Student: This site on a chorismate mutase from Alphaproteobacteria combines a greasy helix, a helix rich in charges and a loop with backbone groups available for hydrogen bonding. How can one small binder suit such mixed chemistry?

The target is: MRFPLFLVALAIAALSFTPAQAGETELSRLAGLLDQRLALGVEVARTKWNSGQPIQDVPREEAVIKATVTRAGELGIDPALARDIITAQIAASRVLQEGLHRDWKAAGQGRFADALDLGRDLRPKFDAMGRDLLAALKEAESVLKTDAGRSAMIQAGTEAMAGRPQAVRDTALAVFR

The starting minibinder, of 63 residues, is: QRLSAEDRRRLVAAFRIFLRRNRIPPGISMAELLERFKRWLRRNKGLPPAAERVIEELKEAAR

Modelled complex:
């Protein structure tokens, strides 16, 4: 009983895709990048699980926010919007990582043999992600200033972040409400 | 043991994302597809270890 029903659900998932409209490419790209940044958070959680470092690093968070806002201003992006988006991303990533560490603790998870290095591997990926996010935000900014654009962004973000805990999605997407 | 209804919905949603973001070889077996999904899920979405066990059971049932 249970395995046929679940396999049917998986097959339905594969067949139930609604094609994205071509005119929503900038919002879909931004949403995908926001989700990819959260995926980098999974890698950070694995690294910090091995090392025992705290998930939250306030000086690092402040530096990321400051750098994002400064660069947004240089690119002609509304610095307040950029601040709100990256702040939401940092908060959502912390919710994600804390949840993973709780799950791993409950499961008795051992050390991850294939964890990436925070400085050598992950920092360059976050730096590249920051540039890509701002480029995508520049393209989406005017649409995001409309009620319809913000509703479409929440829809695009919900789809891109499908499968993540609701608290993570809500935290990441609250900026667009 | 068994996933909650919410965790099952999350797992199905994650599978849709996996299929969309990954090249799937034509003719791949369901067991191999599920193995690829499990590995992707572990690194990308961080679902609970119970979800990984359910995928392993489905993989074995599909052999």
């Amino acid at each position: 009983m249970r395995f046929p029903l679940f396999l049917v659900a998986l097959a339905i998932a594969a067949l139930s895709f609604t094609p994205a409209q071509a005119g929503e490419t900038e919002l879909s790209r931004l949403a995908g990048l926001l989700d990819q940044r959260l995926a980098l958070g999974v890698e950070v959680a694995r690294t910090k699980w091995n090392s025992g470092q705290p998930i939250q690093d306030v000086p690092r968070e402040e530096a990321v926010i400051k750098a994002t806002v400064t660069r947004a201003g240089e690119l002609g992006i509304d610095p307040a919007l950029a601040r709100d988006i990256i702040t939401a991303q940092i908060a959502a990533s912390r919710v994600l990582q804390e949840g993973l560490h709780r799950d791993w603790k409950a499961a008795g998870q051992g050390r991850f043999a294939d964890a990436l290095d925070l400085g050598r591997d992950l920092r360059p990926k976050f730096d590249a992600m920051g540039r890509d996010l701002l480029a995508a935000l520049k393209e989406a900014e005017s649409v995001l200033k409309t009620d319809a654009g913000r509703s479409a962004m929440i829809q695009a973000g919900t789809e891109a972040m499908a499968g993540r805990p609701q608290a993570v999605r809500d935290t990441a997407l609250a900026v667009f409400r | 043991q068994r996933l909650s209804a919410e965790d099952r919905r999350r797992l199905v949603a994650a599978f849709r994302i996996f299929l969309r973001r990954n090249r799937i070889p034509p003719g791949i077996s369901m067991a191999e597809l599920l193995e690829r999904f499990k590995r992707w899920l572990r690194r990308n979405k961080g679902l609970p270890p119970a979800a990984e066990r359910v995928i392993e059971e489905l993989k074995e049932a599909a052999r």

Tutor: Take the substitutions step by step, each made on the incumbent, the best binder so far. All structures and effects on binding here are computed, not measured.

Student: The start has no reliable pose, so I have no contacts for its V12 or N44. Which binds more tightly, V12A+N44K or the start?

Tutor: The start is predicted to, and it stays. The variant has no reliable pose either, so contacts cannot explain the difference.

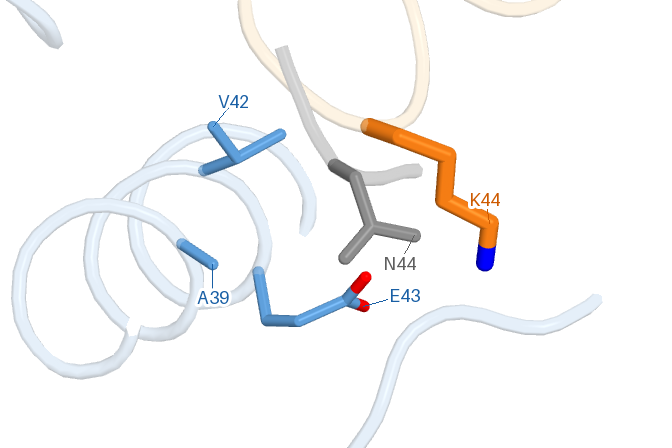
N44K beside target A39, V42 and E43, with the old side chain gray, the new one orange and target residues blue. These views use one predicted model apiece and draw its polar contacts as dashes; the description keeps to bonds found in a majority of the models.

Student: Binder A13 and K45 likewise have no assignable contacts. How would you categorise A13L+K45Y?

Tutor: As strongly affinity-enhancing in the prediction, and it becomes the incumbent. A pose emerges, with L13 in the first helix against target A162, and Y45 in the second against target G163 and R164. Added nonpolar surface may help seat the binder on this loop, though neither substitution can be credited alone.

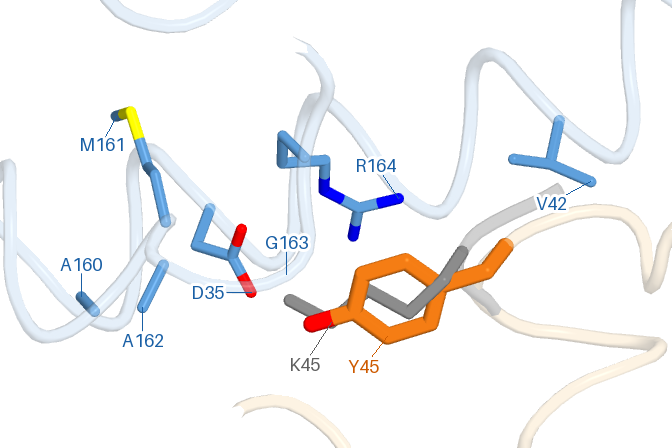
K45Y with target D35, V42 and A160 through R164.

Student: R10, in the first helix, hydrogen-bonds to the target's G163 backbone and lies along G163, R164 and P165. How is binding affected by R10H?

Tutor: Very negatively, as modelled. The pose becomes uncertain, perhaps because histidine lacks the reach to make arginine's backbone bond.

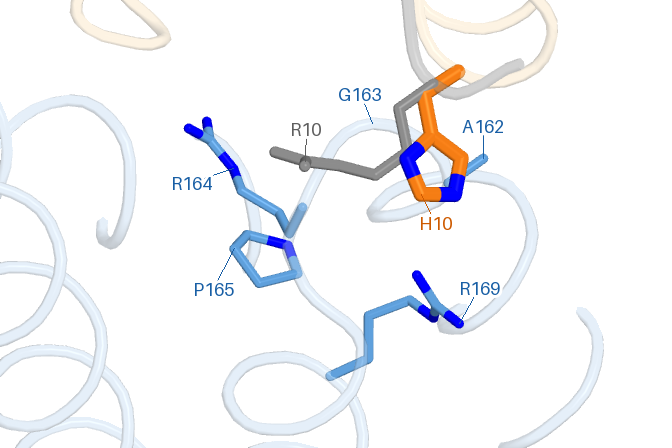
R10H with target A162 through P165 and R169.

Student: N44, in the second helix, rests on target A39 and makes a backbone hydrogen bond to target R164. Which binds more tightly, N44K alone or the incumbent?

Tutor: The incumbent, by a wide predicted margin. No dependable pose remains. A longer, positive side chain may fit poorly so near target R164.

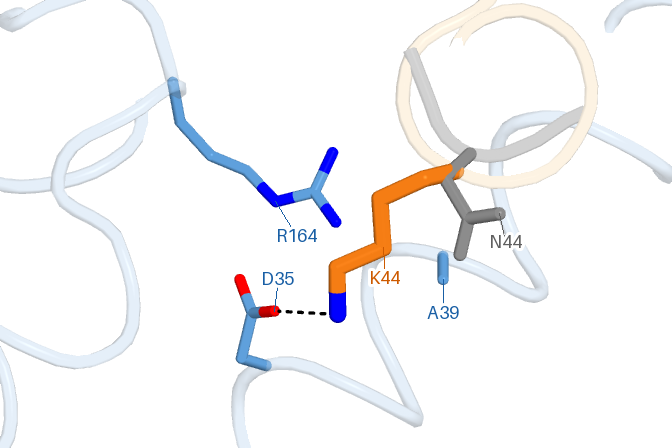
N44K with target D35, A39 and R164.

Student: First-helix L11 contacts target F6, while second-helix R42 grazes target V42 and R46. Where does L11A+R42E fall?

Tutor: It is computed to reduce affinity. Both positions keep those contacts, but binder L19 loses its packing against target A14. Shrinking the leucine might shift the first helix, although the charge reversal could also contribute.

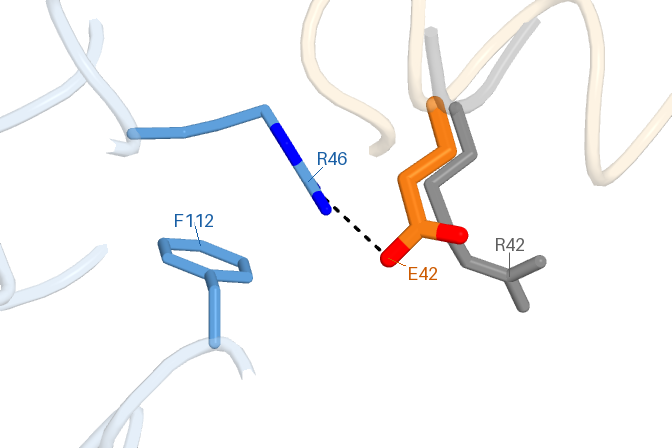
R42E with target R46 and F112.

Student: What does R42K do to binding, at that same glancing contact?

Tutor: Very little is predicted, so the incumbent stays. Lysine still brushes target V42, and probably serves as well because it keeps the charge at a marginal position.

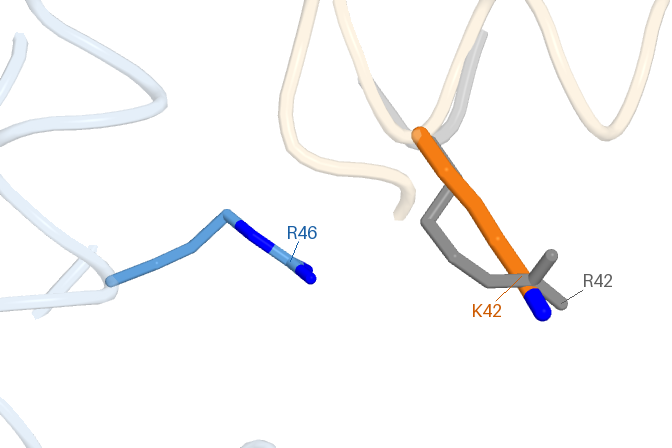
R42K with target R46.

Student: First-helix R8 leans on target F6, and L47, in a binder loop, has no stable contact. Does R8Q+L47A or the incumbent bind more tightly?

Tutor: The variant is predicted to, and both substitutions carry forward. Neither new residue touches the target consistently at this stage, so the contacts leave the gain unexplained.

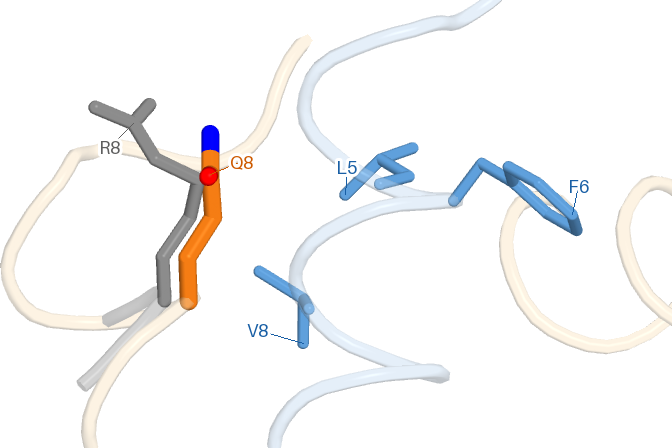
R8Q with target L5, F6 and V8.

Student: First-helix R16 has no lasting contact, and second-helix R43 only skims target A39, V42 and E43. What category fits R16Q+R43E?

Tutor: Affinity-neutral, as computed, and it is not kept. Q16 finds no steady partner and the glutamate skims the same residues, suggesting that neither arginine contributes much in this incumbent.

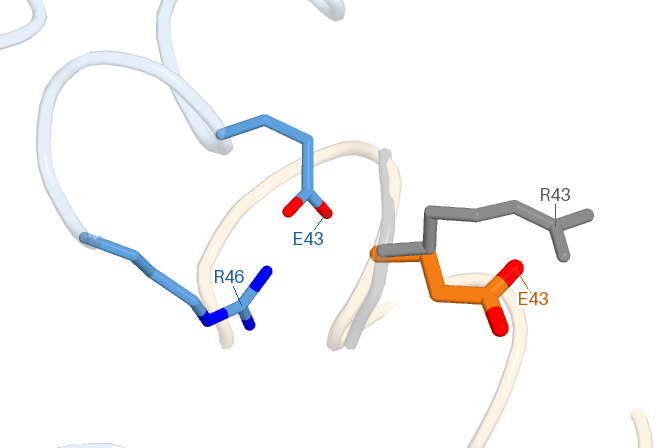
R43E with target E43 and R46.

Student: Binder L13 sits against target A162. How does binding respond to L13G?

Tutor: Positively in the model, making this the incumbent. Glycine only brushes target A162 and G163, and binder R21 loses a hydrogen bond to the target's A160 backbone. Removing the side chain may let the helix settle differently against the loop. Evidently the earlier gain can survive without leucine.

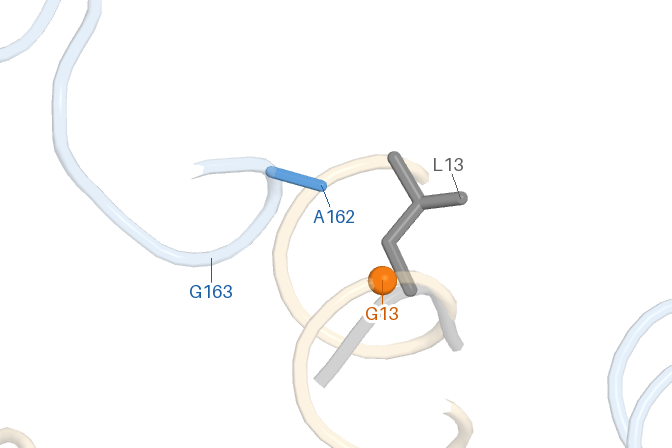
L13G with target A162 and G163.

Student: Now first-helix R21 contacts target D35 and Q36, with a salt bridge to the aspartate. R43 bridges to target E43 and D114, though near the target's positive R46. Which is tighter, R21N+R43E or the incumbent?

Tutor: The incumbent is expected to be. N21 has no stable contact, and the glutamate merely grazes target A39, V42 and E43. Lost salt bridges are the likely cost, though I cannot apportion it. When R43E is tolerated in the earlier pair, there are no such bridges to lose.

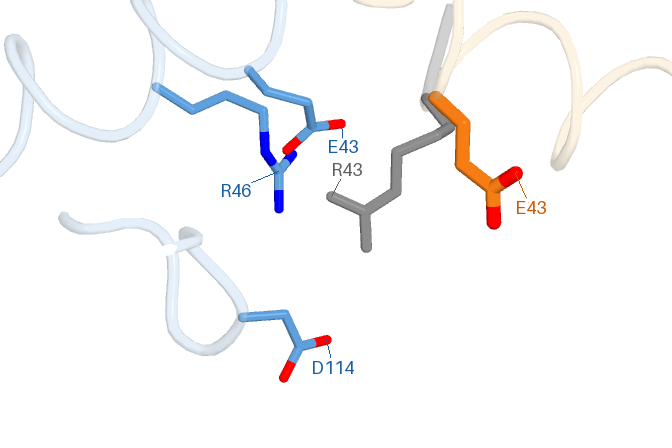
R43E with target E43, R46 and D114.

Student: Binder Q8 now rests on target F6, while second-helix M30 has no regular partner. How would you classify Q8E+M30L?

Tutor: Neutral for predicted affinity, so it is not adopted. E8 lies against target L5 instead, and L30 lightly touches target L10. These look like minor exchanges of contact.

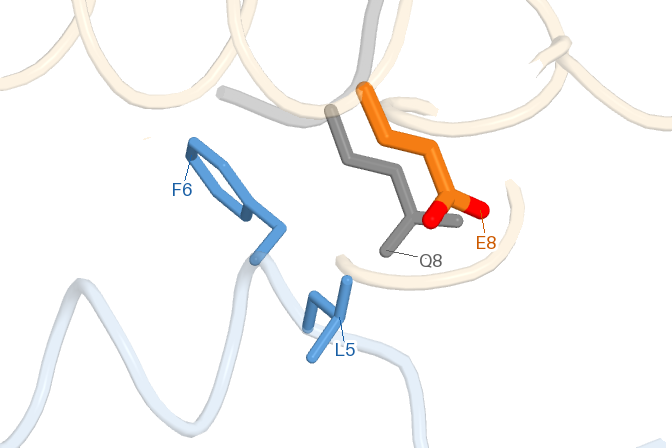
Q8E with target L5 and F6.

Student: Binder R43 has its salt bridges, and Y45 covers target G163 and R164. How is binding affected by R43A+Y45R?

Tutor: Negatively, by prediction. R45 bridges to target D35 and hydrogen-bonds to the backbone of target A160 and A162, while binder I17 and R21 also gain contacts. However, A43 makes no bridges, R45 lies against the like-charged target R164, and binder R10 loses its packing there. Those costs apparently outweigh the new bonds.

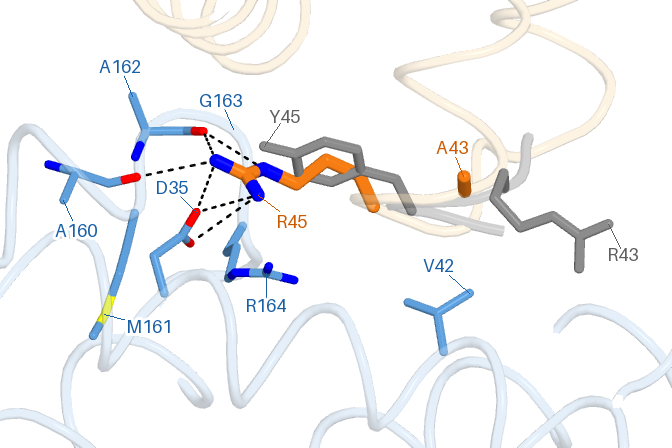
Y45R and R43A with target D35, V42 and A160 through R164.

Student: Binder R10 holds the target's G163 backbone, and R21 pairs with target D35. Compare R10Y+R21Q with the incumbent: which binds more tightly?

Tutor: The predictions greatly favor the incumbent. The variant has no trustworthy pose. Both arginine interactions are probably lost, which fits R10H, though this step does not separate them.

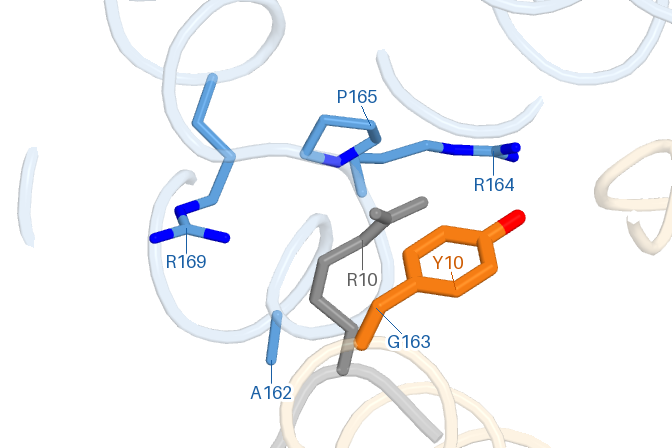
R10Y with target A162 through P165 and R169.

Student: The binder's A14, in the first helix, just reaches target G163. What category does A14D belong in?

Tutor: Strongly affinity-reducing, as modelled, with no settled pose. There may be too little room or water beside the loop for a carboxylate.

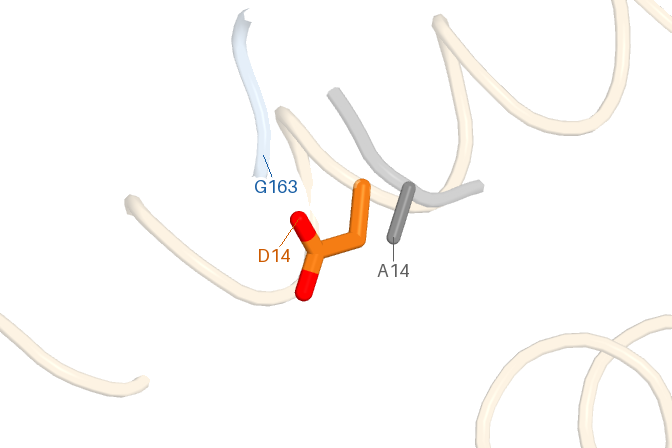
A14D with target G163.

Student: Further along that helix, L19 contacts target A14 and F17, and R20 lies against the same phenylalanine. What happens to binding with L19E+R20E?

Tutor: It is predicted to fall sharply, and the pose is no longer reliable. Leucine and arginine's hydrocarbon stem can cover a greasy patch, which two glutamates presumably do poorly.

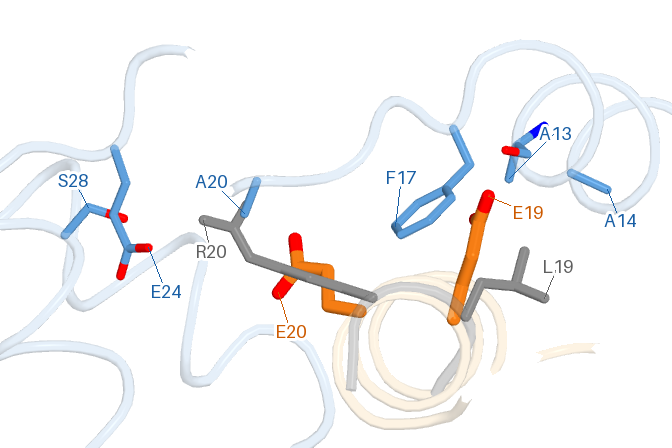
L19E+R20E laid onto the incumbent's pose, with target A13, A14, F17, A20, E24 and S28.

Student: Back at binder A14 and its light touch on target G163, is A14R or the incumbent tighter?

Tutor: The incumbent, by a large computed margin. R14 packs against target G163 and bonds to its backbone, but R10 loses that bond and its packing on target R164 and P165. The newcomer seems to displace R10. Together with A14D, this suggests the position needs to stay small.

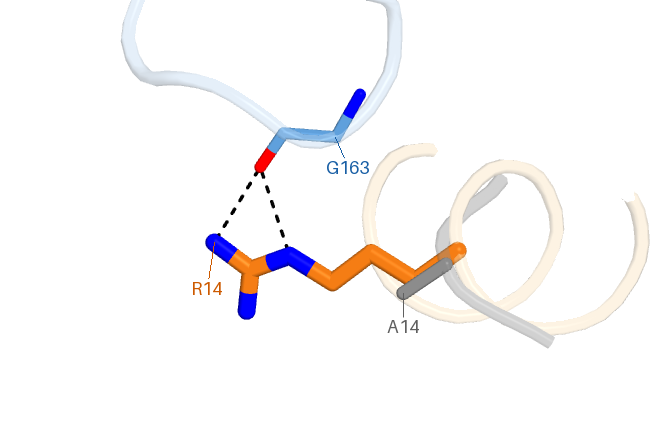
A14R with target G163.

Student: First-helix V12 nestles against target F6 and L10. How would you categorise V12A alone?

Tutor: Affinity-neutral in the prediction, so valine stays. Alanine touches both more lightly, and binder R21 loses its packing on target D35. Valine's extra bulk appears dispensable.

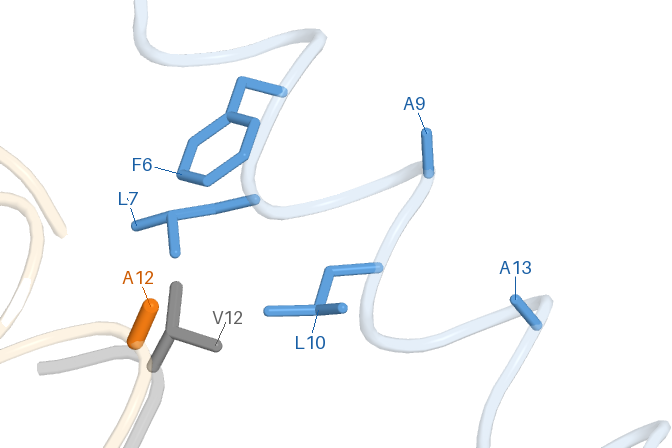
V12A with target F6, L7, A9, L10 and A13.

Student: Which design is best overall?

Tutor: The one carrying R8Q+A13G+K45Y+L47A relative to the start. It has a confident modelled interface and is predicted to bind far better than the start does.

Its sequence is: QRLSAEDQRRLVGAFRIFLRRNRIPPGISMAELLERFKRWLRRNYGAPPAAERVIEELKEAAR

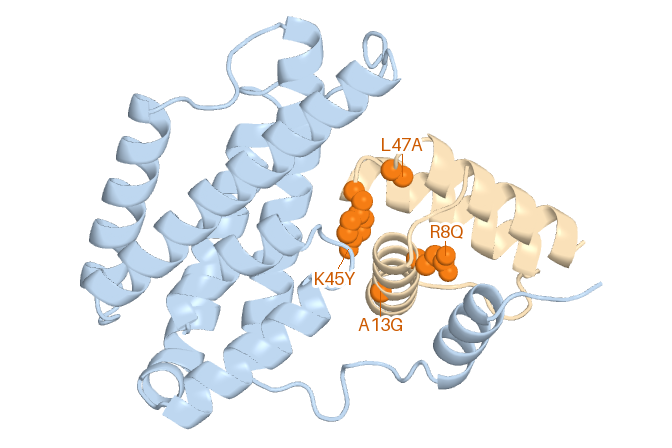
The final complex, with the target pale blue, the binder pale orange and side chains that differ from the start as orange spheres.

Student: So what does this target want from a binder?

Tutor: At the target's G163 to P165 loop, the predictions favor a long hydrogen-bond donor in binder R10, alongside a compact polar N44 and an aromatic Y45. They also favor small residues nearby, with glycine at 13 and alanine at 14. Positive side chains at 21 and 43 appear to suit target D35, E43 and D114.

The target's greasy stretch from F3 to F17 is covered mainly by nonpolar binder residues: L11, V12, F15 and L19, helped by R20 and by V54, L58 and A61 of the third helix. F15 and those last three are supported by modelled contacts only, and position 12 tolerates alanine.

The predictions disfavor replacing R10, putting larger charged residues at 14 or lysine at 44, and making 19 and 20 both acidic. They also caution against adding a hydrogen bond at the expense of R10's hold on the loop.